# Designing a minibinder against protoporphyrinogen IX dehydrogenase

The target was protoporphyrinogen IX dehydrogenase [quinone] from Bacteroidota, an enzyme of heme biosynthesis. The sequence used may represent one domain of the protein.

Target sequence: MNKTIIIYATVDGQTQKISQAIAQTLKSERCIVDLVRIDQLQESQVAHYDKIIVASSIRYGKHNKQIIDFINRNTPLLNTKKTAFVSVNLVARKVEKSSATTNPYVVKFIRKIAWKPTVIQVFAGRIDYKLYSLGDRLIIKLIMFITKGPMRSKEPIEYTNWDEVRQFSRDFAQL

The starting binder was a 76-residue design with four helices.

Starting sequence: QSPFYLFAKIAVDMNLIDEDEFEEAVEALEENDDEVAAELAAMGEDGRIFYRLLKESDDMSAEEFLRRFEELRRRQ

In silico complex, binder last:
């Protein structure tokens, strides 16, 4: 029986949704899966899993600090297991910055850590204007204005490729 | 010094663009300054406050800019 833990940090809920979709797909591939927010993680239990997925969104150009600290404390353990690092960020909406070798946040982060994930995966996030403060909203709208993106929407603007999320999950189940 | 340098820095800090897109963003905003001002003014007094703060501010972090913006909004 293959036991996997998914440890995640999220800002606007999209990394949580992506992690839930990963968990659902892994369960359909007959994996036993635990899904845990980093702030609720019992770190001593991680060693009991066969596979480990660490997922983080980006805020202010950096992955979540608790995620980074967890990785650095547990690098020896992580390097003995089949693992994935999943980064969720809005810059990945651009095709030329959507992969582990082209996404600037992921490239920079992987250079700085001693953990060598088995898989490095990047997903684009979303824009949901209802979730932002007025100041954040104005900044996002101006960026959308100059890049000719959507400046208003009642619905979230989904950049996440859900087929890729499912395919990553199936591939990870076969490691 | 262009006030759009601060905006582009904030956009990088918020992960909307990356560092290699910084200069392109500044140029796009400068080329469209009148349209930027008009888009912000169409959002009402809050948009005008945002534009004024952007034009009047020295280099600062995204968090500090947004904090000052909220302060100015409350005083209107």
């Amino acid at each position: 029986m293959n036991k996997t833990i998914i440890i995640y940090a999220t800002v606007d809920g999209q990394t949580q949704k992506i992690s839930q979709a990963i968990a659902q797909t892994l369960k359909s591939e007959r994996c036993i899966v635990d899904l845990v927010r980093i702030d609720q993680l019992q770190e001593s239990q991680v060693a009991h899993y066969d596979k480990i997925i660490v997922a983080s969104s980006i805020r202010y150009g950096k992955h979540n600090k608790q995620i980074i600290d967890f990785i650095n404390r547990n690098t020896p353990l992580l390097n003995t297991k089949k693992t994935a690092f999943v980064s969720v960020n809005l810059v990945a909406r651009k095709v030329e910055k959507s992969s582990a070798t082209t996404n600037p946040y992921v490239v920079k982060f992987i250079r700085k850590i001693a953990w060598k994930p088995t898989v490095i995966q990047v997903f684009a996030g979303r824009i949901d204007y209802k979730l932002y403060s007025l100041g954040d909203r104005l900044i996002i709208k101006l960026i959308m204005f100059i890049t000719k993106g959507p400046m208003r929407s009642k619905e979230p603007i989904e950049y996440t490729n859900w087929d890729e999320v499912r395919q990553f999950s199936r591939d990870f189940a076969q490691l | 010094q262009s006030p759009f340098y601060l905006f582009a820095k904030i956009a990088v800090d918020m992960n909307l663009i990356d560092e290699d897109e910084f200069e392109e963003a500044v140029e796009a905003l400068e080329e469209n300054d009148d349209e930027v001002a008009a888009e912000l003014a169409a959002m009402g007094e809050d948009g005008r406050i945002f534009y004024r703060l952007l034009k009047e501010s020295d280099d600062m972090s995204a968090e500090e800019f947004l904090r000052r913006f909220e302060e100015l909004r409350r005083r209107q």

The site on the target centred on a largely hydrophobic helical stretch, which presented L134, L138, I139, L142, I143, F145 and I146, along with the acidic D136. Beside it lay the segment from I58 to G61 and a basic patch formed by R93, K94 and K97.

Every structure and binding outcome here was computed, and none was measured. Each step made one swap in the binder and compared it with the running best, which at first was the starting design.

## Step 1: N15K

Binder N15 sat in the loop after helix 1, where it rested against target I58 and Y105 and hydrogen bonded to the backbone of G61. With N15K, the binder was predicted to bind the target less readily.

The lysine touched G61 and Y105, and its backbone hydrogen bonded to Y105. However, the I58 contact and the bond to G61 were gone, as were the links from binder M14 to target D136 and from binder L16 to target R93. A long, positive side chain probably fitted poorly so near target R59.

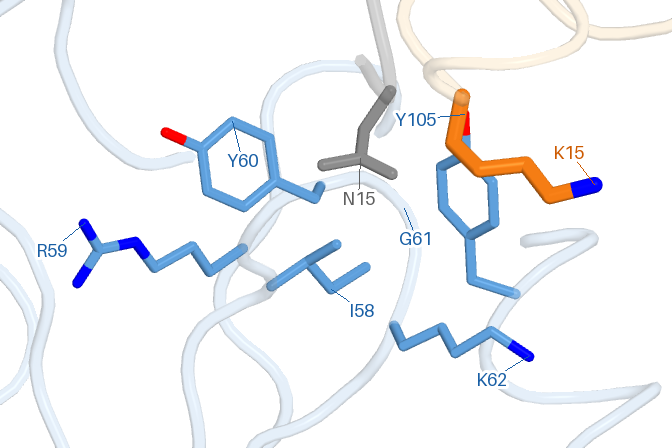
N15K beside target I58, R59, Y60, G61 and Y105, with the old side chain gray, the new one orange and target residues blue. The close-ups each come from a single predicted structure, whose polar contacts are dashed; a bond that most other predictions lack is treated as absent in the text.

## Step 2: L16P

In the same loop, binder L16 lay against target I139, I140 and I143, and its backbone hydrogen bonded to R93. When L16P was introduced, predicted binding declined.

Proline kept the R93 bond but reached only I143. Binder V12 gained a backbone bond to target Y105, while binder N15 lost its bond to G61. Proline's short, rigid ring likely covered less hydrophobic surface and strained the loop.

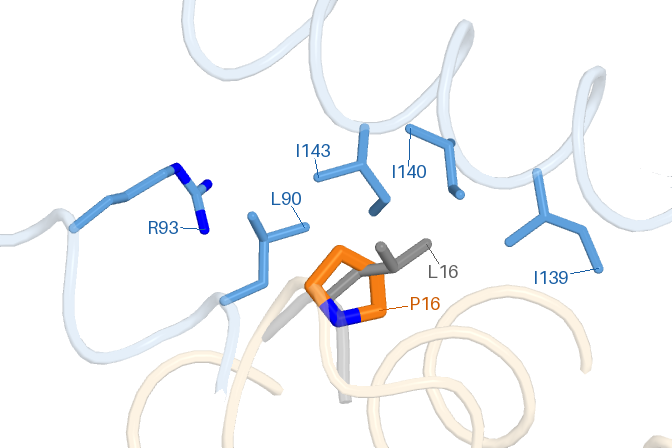
L16P with target L90, R93, I139, I140 and I143.

## Step 3: A62M

Binder A62, in helix 4, only grazed target Y60. The modelled grip of the A62M variant loosened.

Methionine settled against Y60, and binder M14 reached target I140. Yet binder E63 lost Y60, and binder L16 and L66 both lost I139. The added bulk seemed to make its own contact at its neighbours' expense.

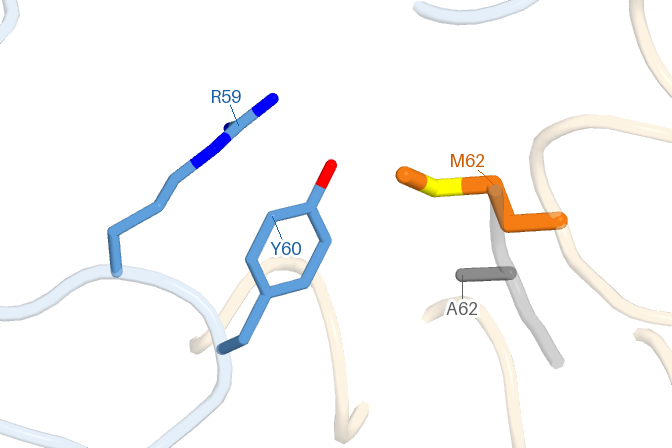
A62M with target R59 and Y60.

## Step 4: D20A

Binder D20, in helix 2, formed a salt bridge with target K97. D20A was computed to be roughly neutral for affinity, and the running best was kept.

Alanine made no lasting contact. Elsewhere, binder M14 gained target I140 and binder V36 lost F145. Binder D18 and E21 also paired with K97, which may explain why one bridge was dispensable.

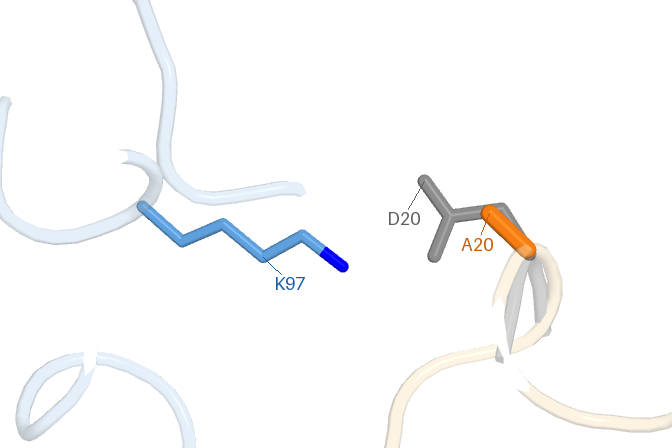
D20A with target K97.

## Step 5: N15V

This swap put a branched hydrophobic residue in place of binder N15, with its contacts to target I58, Y105 and G61. In the prediction, N15V looked like a wash and was not kept.

Valine stayed against I58 and Y105 but could not hydrogen bond to G61, while binder V12 gained a backbone bond to Y105. A compact side chain apparently fitted here, and the new bond may have offset the old.

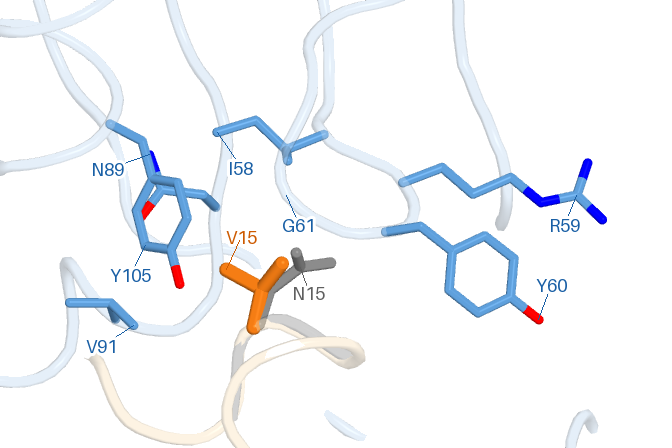
N15V with target I58, R59, Y60, G61 and Y105.

## Step 6: E70D

Binder E70, in helix 4, just brushed target G135. With E70D, the binder was expected to bind much as before.

The shorter aspartate had no regular partner on the target. The charge was unchanged and the lost contact marginal, so there was probably little at stake.

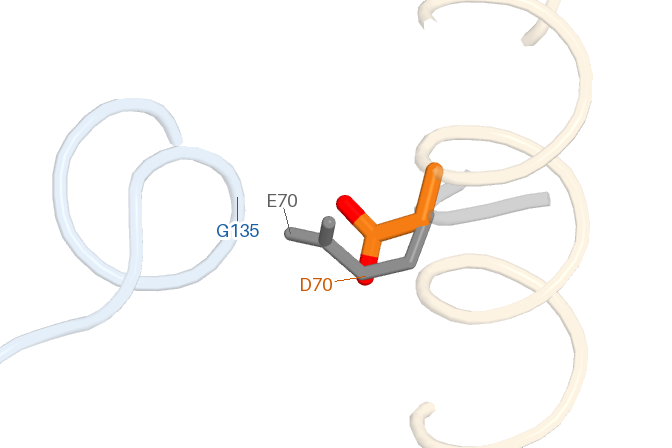
E70D with target G135.

## Step 7: N15D

Binder N15, still touching target I58 and Y105 and bonded to G61, was exchanged for its acidic counterpart. When N15D was introduced, predicted binding improved, and this design became the running best.

Aspartate lay against I58, R59 and Y60 and hydrogen bonded to the backbones of both Y60 and G61. Binder M14 gained target Y132 and I140, and binder E21 moved against K97, although binder L16 and I17 gave up contacts with the target helix. A short carboxylate is well suited to accepting bonds from neighbouring backbone amides, which likely anchored the loop.

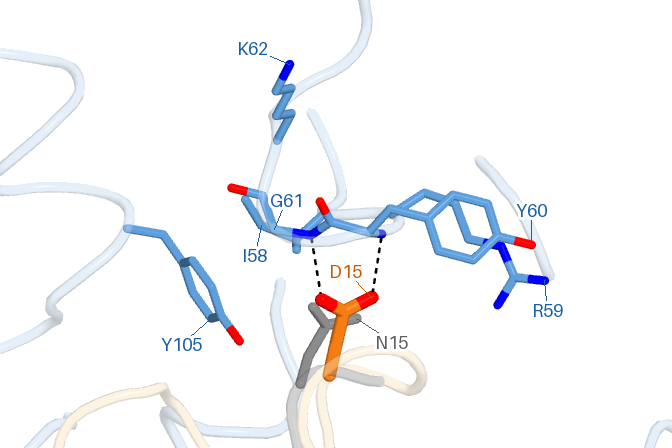
N15D with target I58, R59, Y60, G61 and Y105.

## Step 8: A62K

In the new running best, binder A62 had no consistent contact with the target. The modelled grip of the A62K variant tightened, and the swap was carried forward with N15D.

Lysine formed a salt bridge with target D136. Binder L16 recovered I143, while binder M14 lost Y132. Pairing with an acid at the edge of the hydrophobic surface may have helped, though the bridge's share of the gain was uncertain.

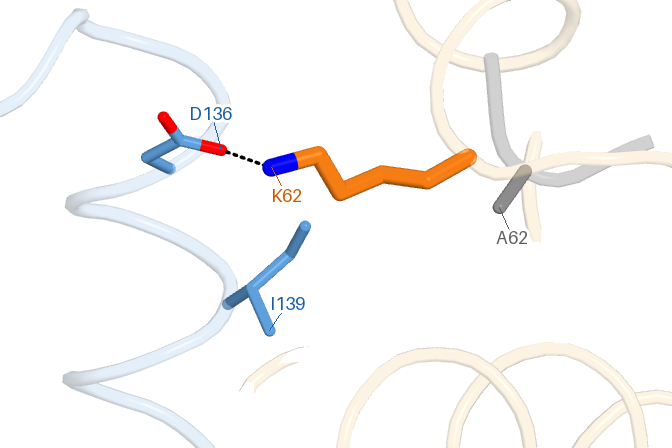
A62K with target D136 and I139.

## Step 9: D46S

Binder D46, in helix 3, rested on target L134. D46S made about no difference to computed affinity and was left behind.

Serine only skimmed L134 and L138, and binder I17 regained target I143. Neither aspartate nor serine offers a leucine much hydrophobic surface, so the contact probably mattered little.

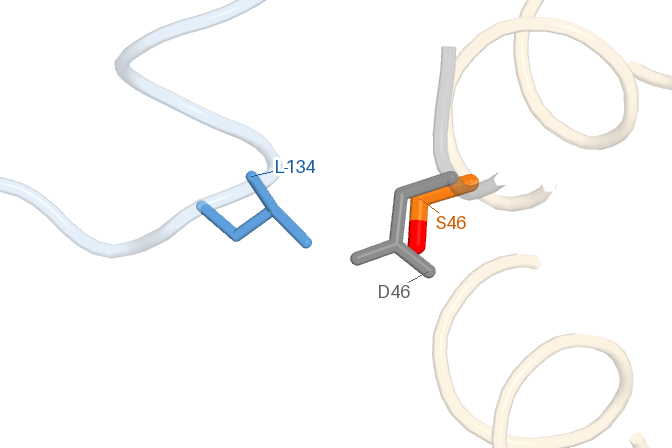
D46S with target L134.

## Step 10: I10L

Binder I10, in helix 1, pressed against target I139. As modelled, the I10L mutant looked about even with the running best, which stayed in place.

Leucine kept the I139 contact. Binder M14 regained target Y132 and binder E63 hydrogen bonded to Y60, with no evident benefit. Either isomer seemed able to supply the hydrophobic contact.

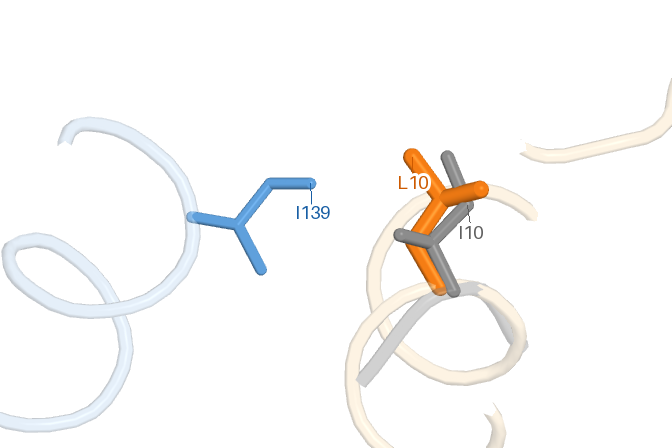
I10L with target I139.

## Step 11: E63M

Binder E63, in helix 4, had only slight contact with target Y60. Carrying E63M, the binder was predicted to bind about as readily as before, and the swap was not adopted.

Methionine found no stable partner, suggesting that this position lay too far toward the rim to use a hydrophobic side chain.

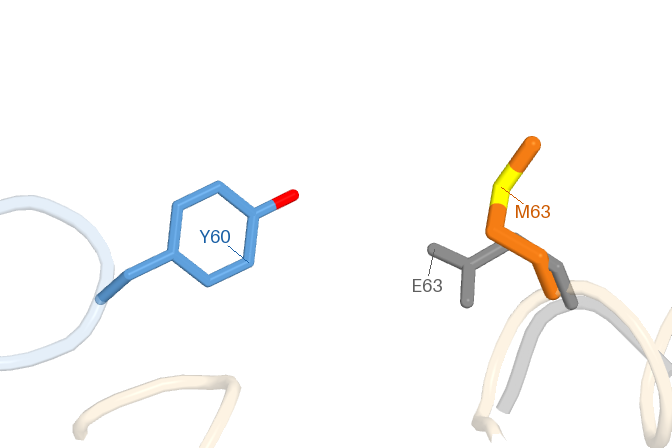
E63M with target Y60.

## Step 12: K62I

Binder K62 held the salt bridge to target D136. When K62I was introduced, predicted binding declined sharply.

Isoleucine made no lasting contact, and the distant bridge from binder D20 to target K97 also disappeared. New contacts from binder M14 to target Y132 and from binder F50 to G135 did not compensate. As with methionine, a bulky hydrophobic residue seemed unwelcome here, though the contacts did not explain the size of the drop.

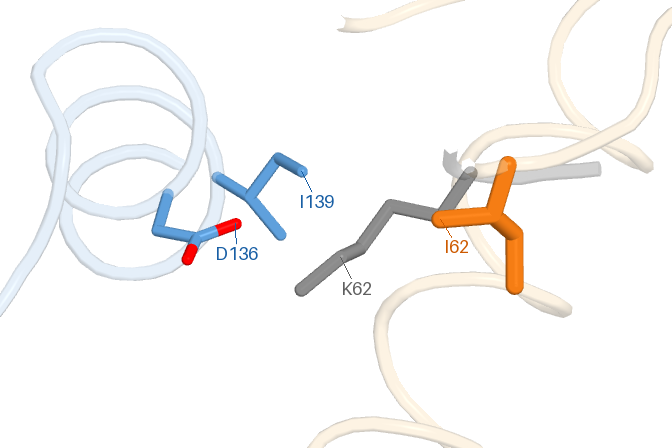
K62I with target D136 and I139.

## Step 13: V36A

Binder V36, in helix 2, lay against target L142 and F145. The modelled grip of the V36A variant tightened, and it became the running best, retaining N15D and A62K.

Alanine kept only F145, but three aromatic binder residues made new contacts: Y51 with target L142, F50 with G135, and F7 with I146 in place of I139. Trimming the valine probably let the target helix settle further into the binder's hydrophobic face. Alanine also favors helices more than valine does.

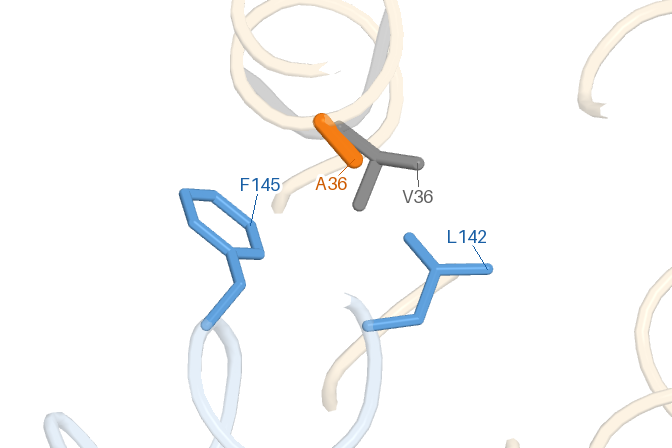
V36A with target L142 and F145.

## Step 14: Y51T

Binder Y51, in helix 3, now rested against target L142. Y51T was computed to reduce affinity by a large margin.

Threonine no longer held any target residue. Binder F7 slipped from target I146 back to I139, and binder F50 lost G135, undoing the rearrangement of the previous step. The large ring likely supported that whole arrangement.

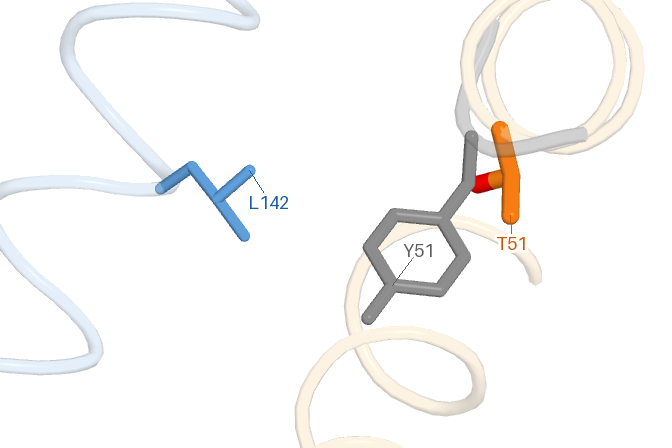
Y51T with target L142.

## Step 15: D13E

Binder D13, in helix 1, made glancing contact with target Y60. The D13E mutant looked like a wash in the prediction and was not retained.

Glutamate touched Y60 just as lightly. One extra methylene at the fringe of the interface apparently changed little.

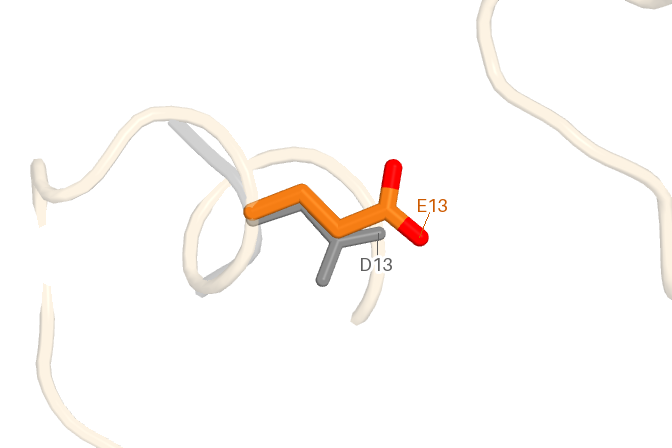
D13E, with no target residue near enough to be drawn.

## Step 16: D15M

Binder D15 lay along target I58, R59 and Y60 and bonded to the backbones of Y60 and G61. With D15M, the binder was predicted to bind far less readily.

Methionine touched I58, G61 and Y105 but made neither hydrogen bond. Binder K62 gained target I139, while binder F7 lost I146 and binder F50 lost G135. Taken with lysine and valine, this suggested a position that suited short side chains, above all one able to accept backbone hydrogen bonds.

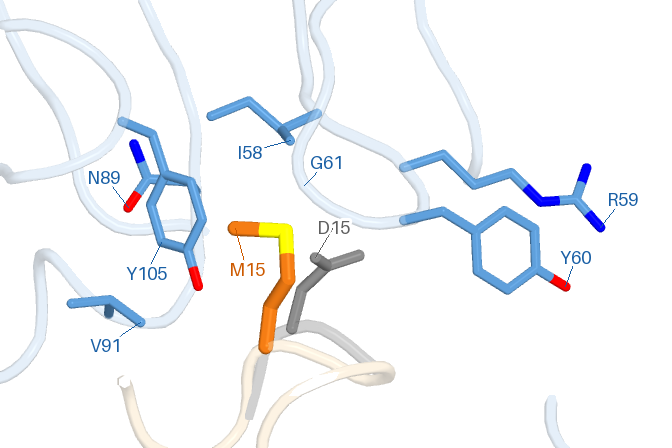
D15M with target I58, R59, Y60, G61 and Y105.

## Step 17: K62A

This swap returned binder K62, the partner of target D136, to its original alanine. When K62A was introduced, predicted binding held about steady, and the running best kept its lysine.

The salt bridge vanished and nothing replaced it. It therefore seemed dispensable, at least with V36A present, and its loss alone was unlikely to account for the isoleucine result.

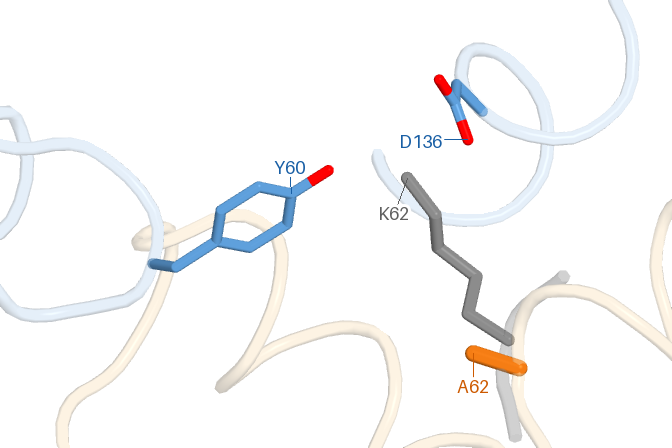
K62A with target Y60 and D136.

## The best design

The best design combined N15D, A62K and V36A. It was predicted to bind far better than the starting design, and its interface was modelled with confidence.

Final sequence: QSPFYLFAKIAVDMDLIDEDEFEEAVEALEENDDEAAAELAAMGEDGRIFYRLLKESDDMSKEEFLRRFEELRRRQ

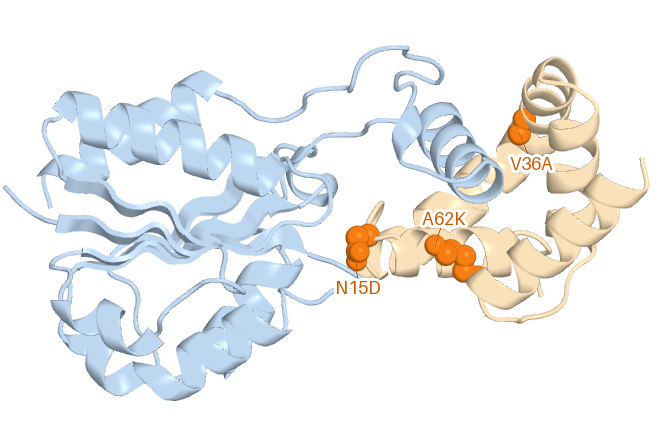
The final complex, with the target pale blue, the binder pale orange and the side chains that differ from the start as orange spheres.

## What this target wants from a binder

The predictions favored a broad hydrophobic cradle for the target helix from L134 to I146. Binder F7, I10, A11, M14, L16, L29, L40, F50, Y51, L66 and F69 supplied much of it, though most were never varied. Tyrosine was strongly preferred to threonine at binder position 51, and the small alanine to valine at 36. Leucine was preferred to proline at 16, while either leucine or isoleucine served at 10.

Beside that cradle, the predictions favored aspartate at binder position 15, bonded to the backbones of target Y60 and G61. Acidic binder residues 18, 20 and 21 faced target K94 and K97, although D20 could be spared. Binder position 62 suited lysine or, in the final design, alanine, and the swaps at 13, 46, 63 and 70 made little difference.

The changes to avoid, on these predictions, were long side chains at binder position 15, proline at 16, a small polar residue at 51 and bulky hydrophobic residues at 62.